# Edits to a minibinder against a putative 4-hydroxy-4-methyl-2-oxoglutarate aldolase

Target, a putative aldolase from Alphaproteobacteria: MPTLPIIGPEALEFYRTAPSSIVTDALTRFGVGAWMDDVLPLDPAWRVSGRVRTLQYGTKSGMKLSRHSIYSFCDEMEPGDVMVIGTGGTRGWLLGENTIHYCLNRGIGGVVTDGKVRDVRELLEIPLPVFSRGPTARPFLSEVEVVAVDVPVEYGGAYVRPGDFIVGDLDGIVLAPNEAAEPLIAEAAELQVLEKEQEIAIRERQSLAIVQDVSRRKKLRKGPAFNPKPRG

Starting binder: MSEKEERKEIFKKVLIVMIEELREKVEKMKKKGGSDKDKKELMSELKRLMVIFVVGFGDDPKEGEKIVRKLQKVKKIIEKS

Co-folded model of the target and the binder:
């Protein structure tokens, strides 16, 4: 089995509370990044960050295309990894309380899906972040199954690859190539200071020129050029 | 004062504001009796401010000694809460 790239502990720590907007601004300085549409946390306070592992649901064909379930794939993940589940936007709930308890027991960093969930009251009490397209009472569709794990997939306009890194909060989900996690720290750090500088300038009612100068500086790359290498 | 020196002074002033805002969050958490999760999140925010400090002053750490002391003081408050 191919070894997925890792994310160093200093980068993981930096991004654990970094706002998704700051991460997005850092990525756009380099023209990279991907975003999942309409995938949001049930609890406004939830955050997720970590290395991505992917799981894809698809329509049953009569041939079993994968031996995995969510549970067995969770057993293969490293602590802190984030499970990203692609469904193509099914209308029924994909998972609920018991799935999330299992994931919590394995120490993964969170669950992110373009699907829907159930058991919202119970999910809100489980200390594992769940990002989804919201709740539904519509039943889980028996005609779908896991068809692949750890393959690149496209969800809601985002091309998601195993080994990417993910940051999520109330604004949504941003994804980046794994190799961006370390070099973007300096960019993200500077951008946080620029955001605060502009906030102060606005609250003090400083001139338009001063406010716009900060906007210009937000677009300037501070570090050396970053060009992610092709995978595979 | 050169433009580079002015920008570094602004960076320093802004970072000090960010540290003070974190300190206020920590004091609120102490008054409410915050959870281990709250403490862990505040410590993570502090560590991110430490990275910001290194980015801004890593090539001249003596210029940033006052900032380091402020960061360390906030760290101790979190650890004691």

All structures and effects on binding described here are computed, not measured.

## Design 1: M18W+E21Y

M18W+E21Y is predicted to be very harmful relative to the template, the best design so far, which here is the starting binder. In the binder's first helix, Trp18 keeps methionine's contacts with target Gln192 and Lys196 but loses Val193. Tyr21 lies against target Lys196, Ile200 and Arg203, giving up glutamate's salt bridge to Lys196. Binder Ile10 also leaves target Glu197, suggesting that the bulky rings unsettle the helix.

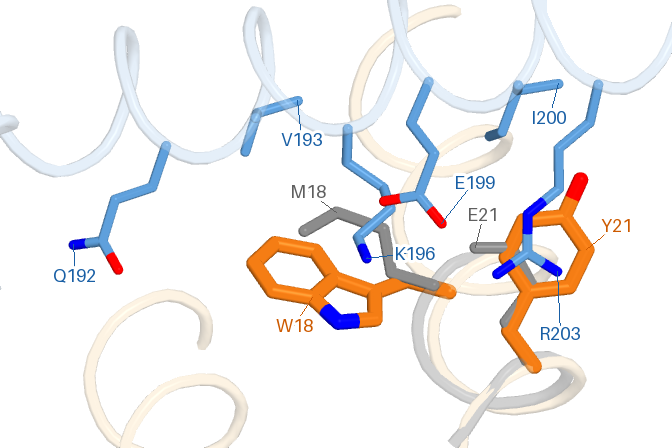
M18W+E21Y near target Val193, Lys196 and Arg203, with the old binder overlaid on the new pose (old side chains gray, new ones orange, target residues blue). Each close-up shows one of several predicted models, with close polar atoms joined by dashes; a bond that most other predictions lack is treated as absent in the text.

## Design 2: E45F+R48Q

The pair E45F+R48Q, in the second helix, is also expected to be strongly harmful. Binder Arg48 rests against target Phe14, Thr17 and Ala18 and hydrogen-bonds to Gln192 and to the side chain and backbone of Thr17. The shorter Gln48 bonds to Thr17 and the Phe14 backbone but reaches neither Ala18 nor Gln192. Binder Phe45 only grazes target Thr17, where Glu45 sat closely.

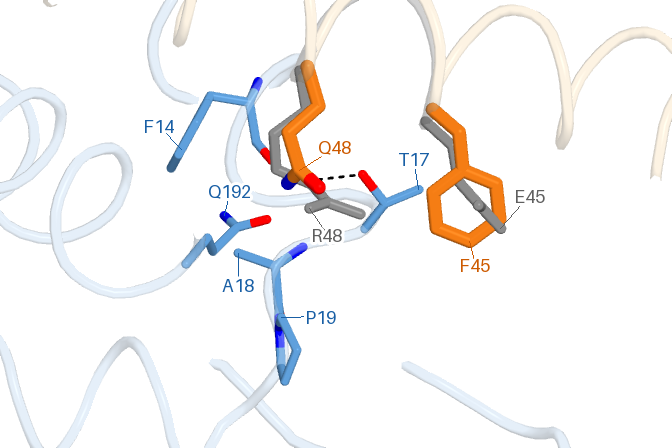
E45F+R48Q near target Phe14, Thr17, Ala18 and Gln192.

## Design 3: K37Q+S44H+G56V

K37Q+S44H+G56V is predicted to be helpful, and all three edits enter the template. In the second helix, Ser44 hydrogen-bonds to target Glu13 and Thr17, whereas His44 both bonds to and lies against Glu13 and Arg16. A ring that can donate and accept hydrogen bonds plausibly suits these oppositely charged neighbours. Binder Gln37 brushes target Arg16, and binder Val56 brushes target Ala189, Glu190 and Val193; neither position had a steady contact before. The benefit cannot be assigned to any one edit.

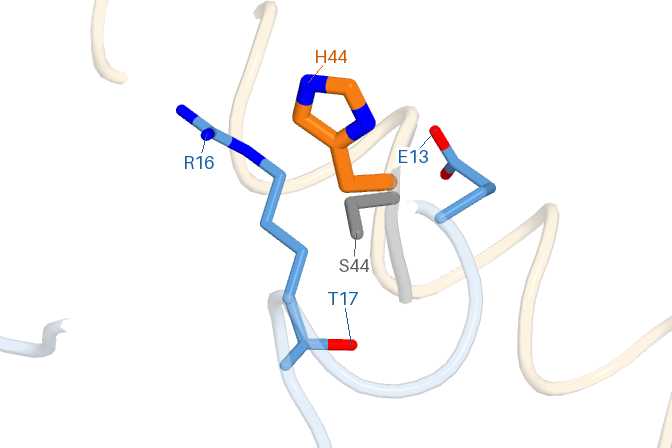
S44H near target Glu13, Arg16 and Thr17.

## Design 4: F11Y+L15M+R48P

Combining F11Y+L15M+R48P is predicted to be very harmful. Binder Tyr11 retains phenylalanine's contacts with target Val193 and Leu194 and adds a hydrogen bond to Glu190, while binder position 15 stays clear of the target. Binder Pro48 touches only target Phe14. The loss of arginine's hydrogen bonds, with proline's tendency to distort helices, is a likely explanation.

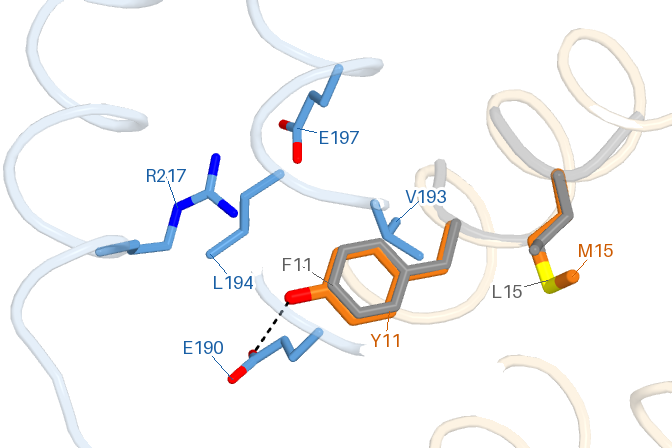
F11Y+L15M near target Glu190, Val193 and Leu194.

## Design 5: I10L+V14F+R48H

A large harmful effect is computed for I10L+V14F+R48H. The variant has no reliable pose, so its contacts are unknown. In the template, binder Ile10 meets target Glu197, and binder Val14 sits among target Val193, Lys196 and Glu197. Phenylalanine may crowd that spot, and His48 may be too short to link target Thr17 and Gln192.

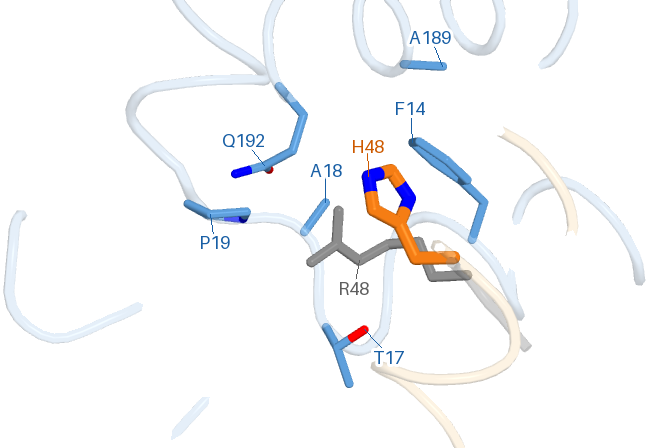
R48H near target Phe14, Thr17 and Gln192, with the variant overlaid on the earlier pose.

## Design 6: H44S+R48Q

H44S+R48Q is predicted to be strongly harmful. Binder Ser44 only skims target Glu13, Arg16 and Thr17, without the hydrogen bonds of histidine. Binder Gln48 again bonds to target Thr17 and the Phe14 backbone but misses Ala18 and Gln192. Shortening both side chains appears to loosen the second helix's hold.

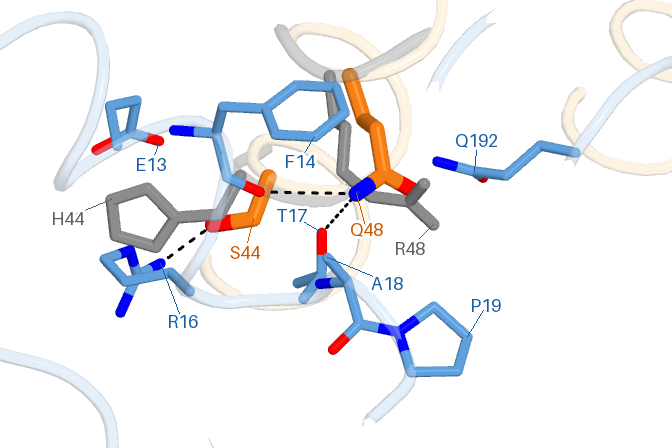
H44S+R48Q near target Glu13, Arg16, Thr17 and Gln192.

## Design 7: E41R+H44S+R48N

For E41R+H44S+R48N, the predicted effect is very harmful. The template's Glu41 forms a salt bridge with target Arg16, while Arg41, now of like charge, finds no steady partner. Binder Ser44 drops histidine's bonds to target Glu13 and Arg16. Binder Asn48 behaves much like glutamine, bonding to target Phe14 and Thr17 but not Gln192. Any of these losses could contribute.

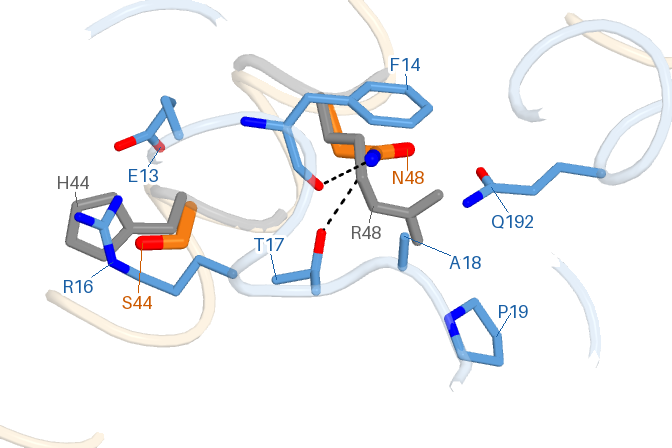
H44S+R48N near target Glu13, Arg16, Thr17 and Gln192.

## Design 8: V51I+K66E

V51I+K66E is computed to be helpful, and both edits join the template. In the second helix, Val51 touches only target Phe14; the slightly longer Ile51 also reaches Glu10 and Glu13. The adjacent binder Ile52 gains contact with Phe14 as well. Position 66, in the binder's third helix, has no steady target contact before or after. Fuller packing around the aromatic ring is a plausible cause, although V51I is not tested alone.

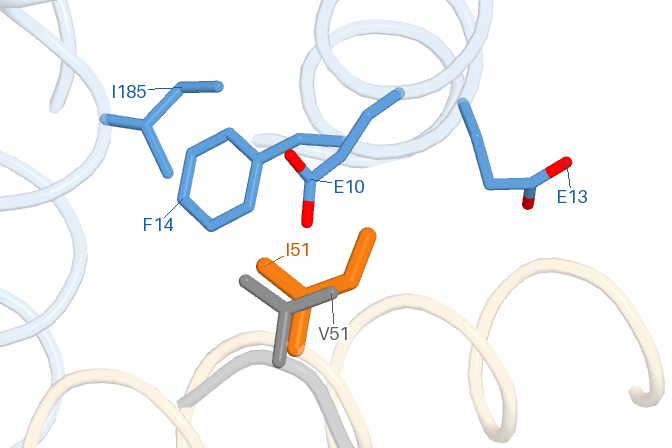
V51I near target Glu10, Glu13, Phe14 and Ile185.

## Design 9: I10A+M18F+K76E

The set I10A+M18F+K76E is expected to be very harmful. Binder Phe18 touches target Gln192, Val193 and Lys196, where Met18 in this template touches only Lys196. However, binder Ala10 no longer reaches target Glu197, binder Val14 loses that residue too, and binder Phe11 leaves target Leu194. Binder position 76 remains off the interface. The ring's added contacts apparently fail to offset looser packing earlier in the first helix.

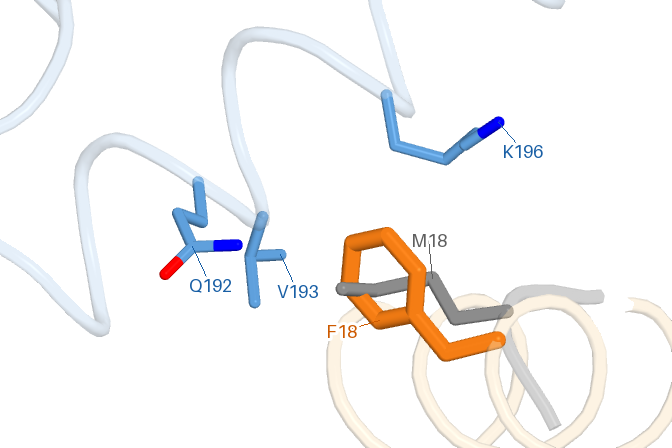
M18F near target Gln192, Val193 and Lys196.

## Design 10: E21A+H44F+R48L

E21A+H44F+R48L is predicted to be strongly harmful, and the complex cannot be modelled with confidence. The template's Glu21 forms salt bridges with target Lys196 and Arg203, and its His44 and Arg48 supply hydrogen bonds. None of the nonpolar replacements can make those bonds, which could leave polar target groups without partners.

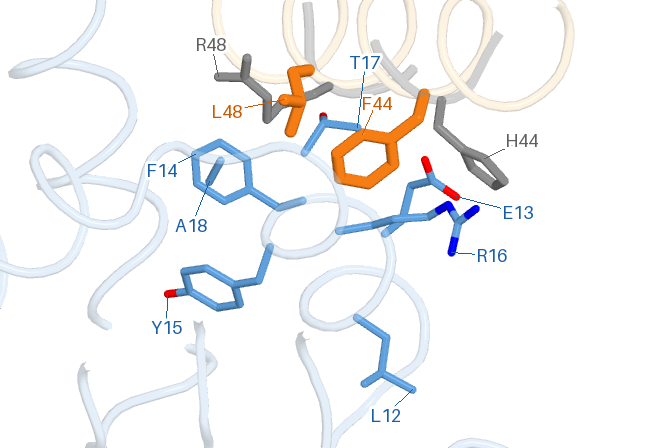
H44F+R48L near target Glu13, Arg16 and Thr17, with the variant overlaid on the earlier pose.

## Design 11: R48Q+L49H

With R48Q+L49H, the prediction is again very harmful, and the pose is uncertain. In earlier designs, binder Gln48 falls short of target Gln192. Binder Leu49 has no steady target contact, so any effect of histidine there may be indirect, perhaps through the binder's own packing.

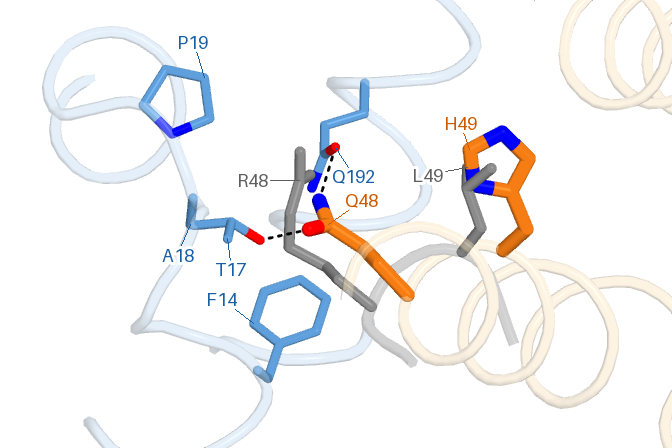
R48Q+L49H near target Phe14, Thr17 and Gln192.

## Design 12: V17I+R48A+I52L

V17I+R48A+I52L is computed to be strongly harmful. Binder Ile17 meets target Ile200 just as valine does. Binder Ala48 loses all of arginine's hydrogen bonds and only grazes target Thr17. Binder Leu52 keeps target Ala189 but loses isoleucine's contacts with Phe14 and Gln192. The damage therefore probably lies in the second helix.

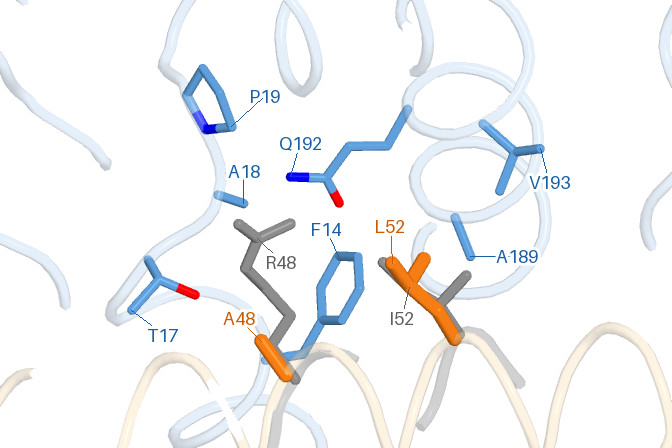
R48A+I52L near target Phe14, Thr17, Ala189 and Gln192.

## Design 13: K8R+R48Q

A large harmful effect is predicted for K8R+R48Q. Binder Gln48 holds on to target Phe14 and Thr17 but loses Ala18, Gln192 and the bond to the Thr17 backbone. Because K8R is a conservative edit with no steady target contact before or after, this design is the clearest indication that arginine matters at binder position 48, though it does not fully isolate that edit.

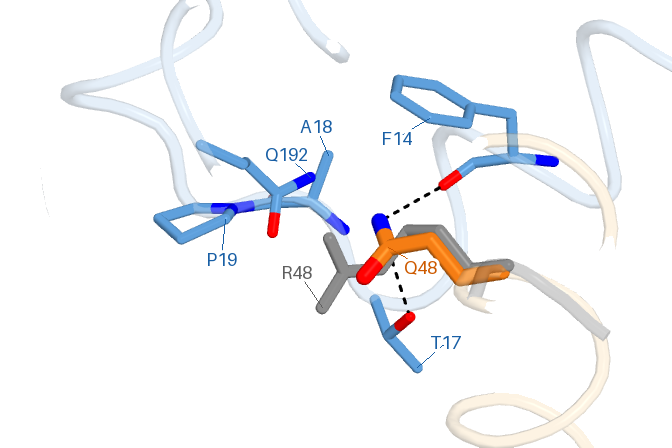
R48Q near target Phe14, Thr17, Ala18 and Gln192.

## Design 14: M18N+E41R

M18N+E41R is expected to be very harmful and yields no dependable pose. Binder Met18 lies along target Lys196, whose long hydrocarbon stem may be poorly served by a short, polar asparagine. E41R also puts a positive charge where the template pairs with target Arg16. The two possible effects cannot be separated.

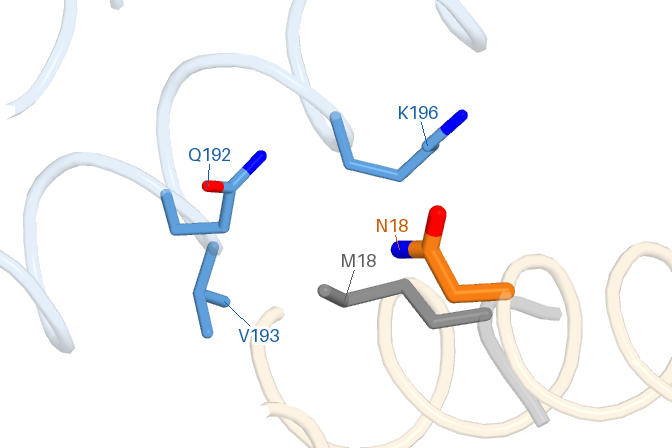
M18N near target Gln192, Val193 and Lys196, with the variant overlaid on the earlier pose.

## Design 15: R7Q+I10R+H44R

The combination R7Q+I10R+H44R is predicted to be strongly harmful. Binder Gln7 removes a like-charge pairing with target Arg217 and hydrogen-bonds to Glu190. Binder Arg10 trades isoleucine's packing on target Glu197 for a salt bridge, but itself lies near Arg217. Binder Arg44 loses histidine's hydrogen bonds and presses against the positive target Arg16. Those lost bonds and the likely repulsion may outweigh the new polar contacts.

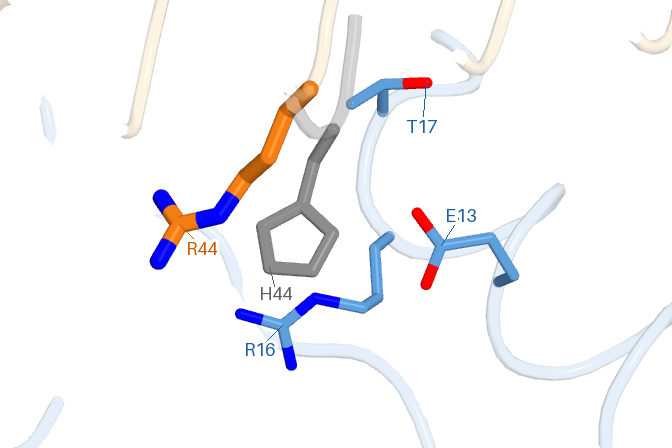
H44R near target Glu13, Arg16 and Thr17.

## Design 16: F11Y+E21A

F11Y+E21A is predicted to be harmful, though more moderately. Binder Tyr11 keeps target Val193 but loses Leu194, and its bond to Glu190 from design 4 does not recur. Binder Ala21 has no steady contact, forfeiting the salt bridges to target Lys196 and Arg203. Either loss could account for the outcome.

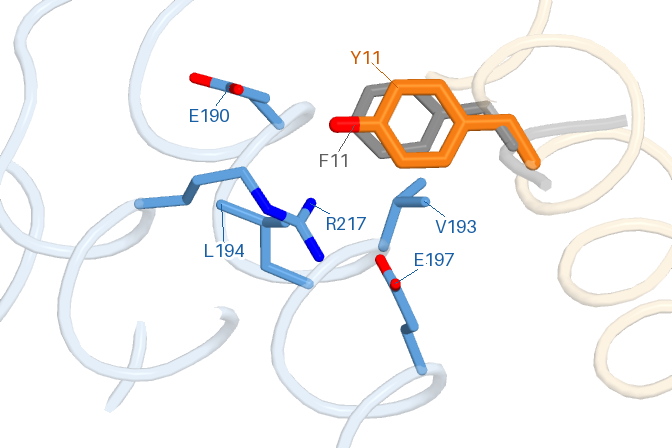
F11Y near target Glu190, Val193 and Leu194.

## Design 17: E21R+K47Y

For E21R+K47Y, the computed effect is very harmful, with no trustworthy pose. Binder Arg21 would bring a positive charge toward target Lys196 and Arg203, the partners of the original glutamate. Binder Tyr47 replaces a flexible lysine that rests against target Glu13. Repulsion and crowding are possible causes, but there are no modelled contacts to confirm them.

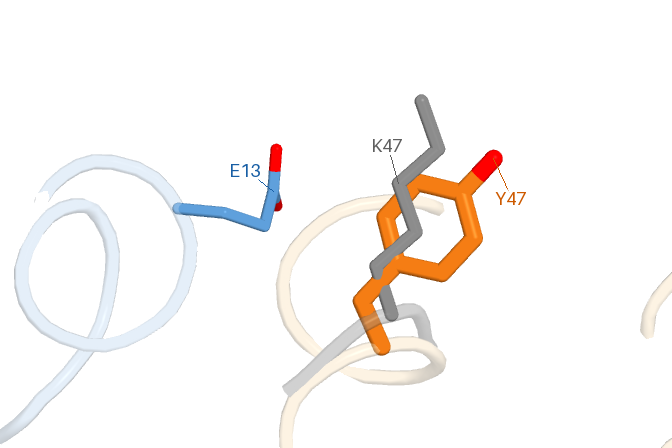
K47Y near target Glu13, with the variant overlaid on the earlier pose.

## The final binder: K37Q+S44H+V51I+G56V+K66E

Design 8 is the best overall. Its interface is modelled with confidence, and it is predicted to bind far better than the starting binder.

Final sequence: MSEKEERKEIFKKVLIVMIEELREKVEKMKKKGGSDQDKKELMHELKRLMIIFVVVFGDDPKEGEEIVRKLQKVKKIIEKS

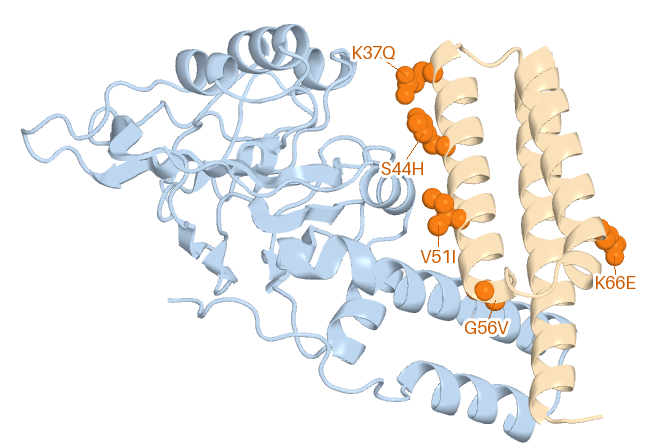
The whole final complex, with the target pale blue, the binder pale orange and side chains that differ from the start as orange spheres.

## What the predictions favor

Most preferences are inferred from combined edits. The most consistent is for arginine at binder position 48, where its length and hydrogen-bond donors link target Thr17 and Gln192 while it covers Phe14 and Ala18. Every design with glutamine, asparagine, histidine, leucine, alanine or proline there is predicted to be much worse.

Elsewhere in the binder's second helix, the predictions favor His44 between target Glu13 and Arg16, and an acidic residue at position 41 to pair with Arg16. They also favor branched hydrophobic side chains, with binder Ile51 and Ile52 around target Phe14. Binder Val55, never edited, covers target Ala186 and Ala189.

In the binder's first helix, the favored pattern is a hydrophobic row of Ile10, Phe11, Val14, Val17 and Met18 along the target helix from Val193 to Ile200. Binder Glu21 completes it by pairing with target Lys196 and Arg203.

The predictions argue against arginine at binder positions 21, 41 and 44, which face positive target residues, and against aromatic rings at binder positions 14 and 18. They also disfavor giving up the template's hydrogen bonds and salt bridges for contacts elsewhere.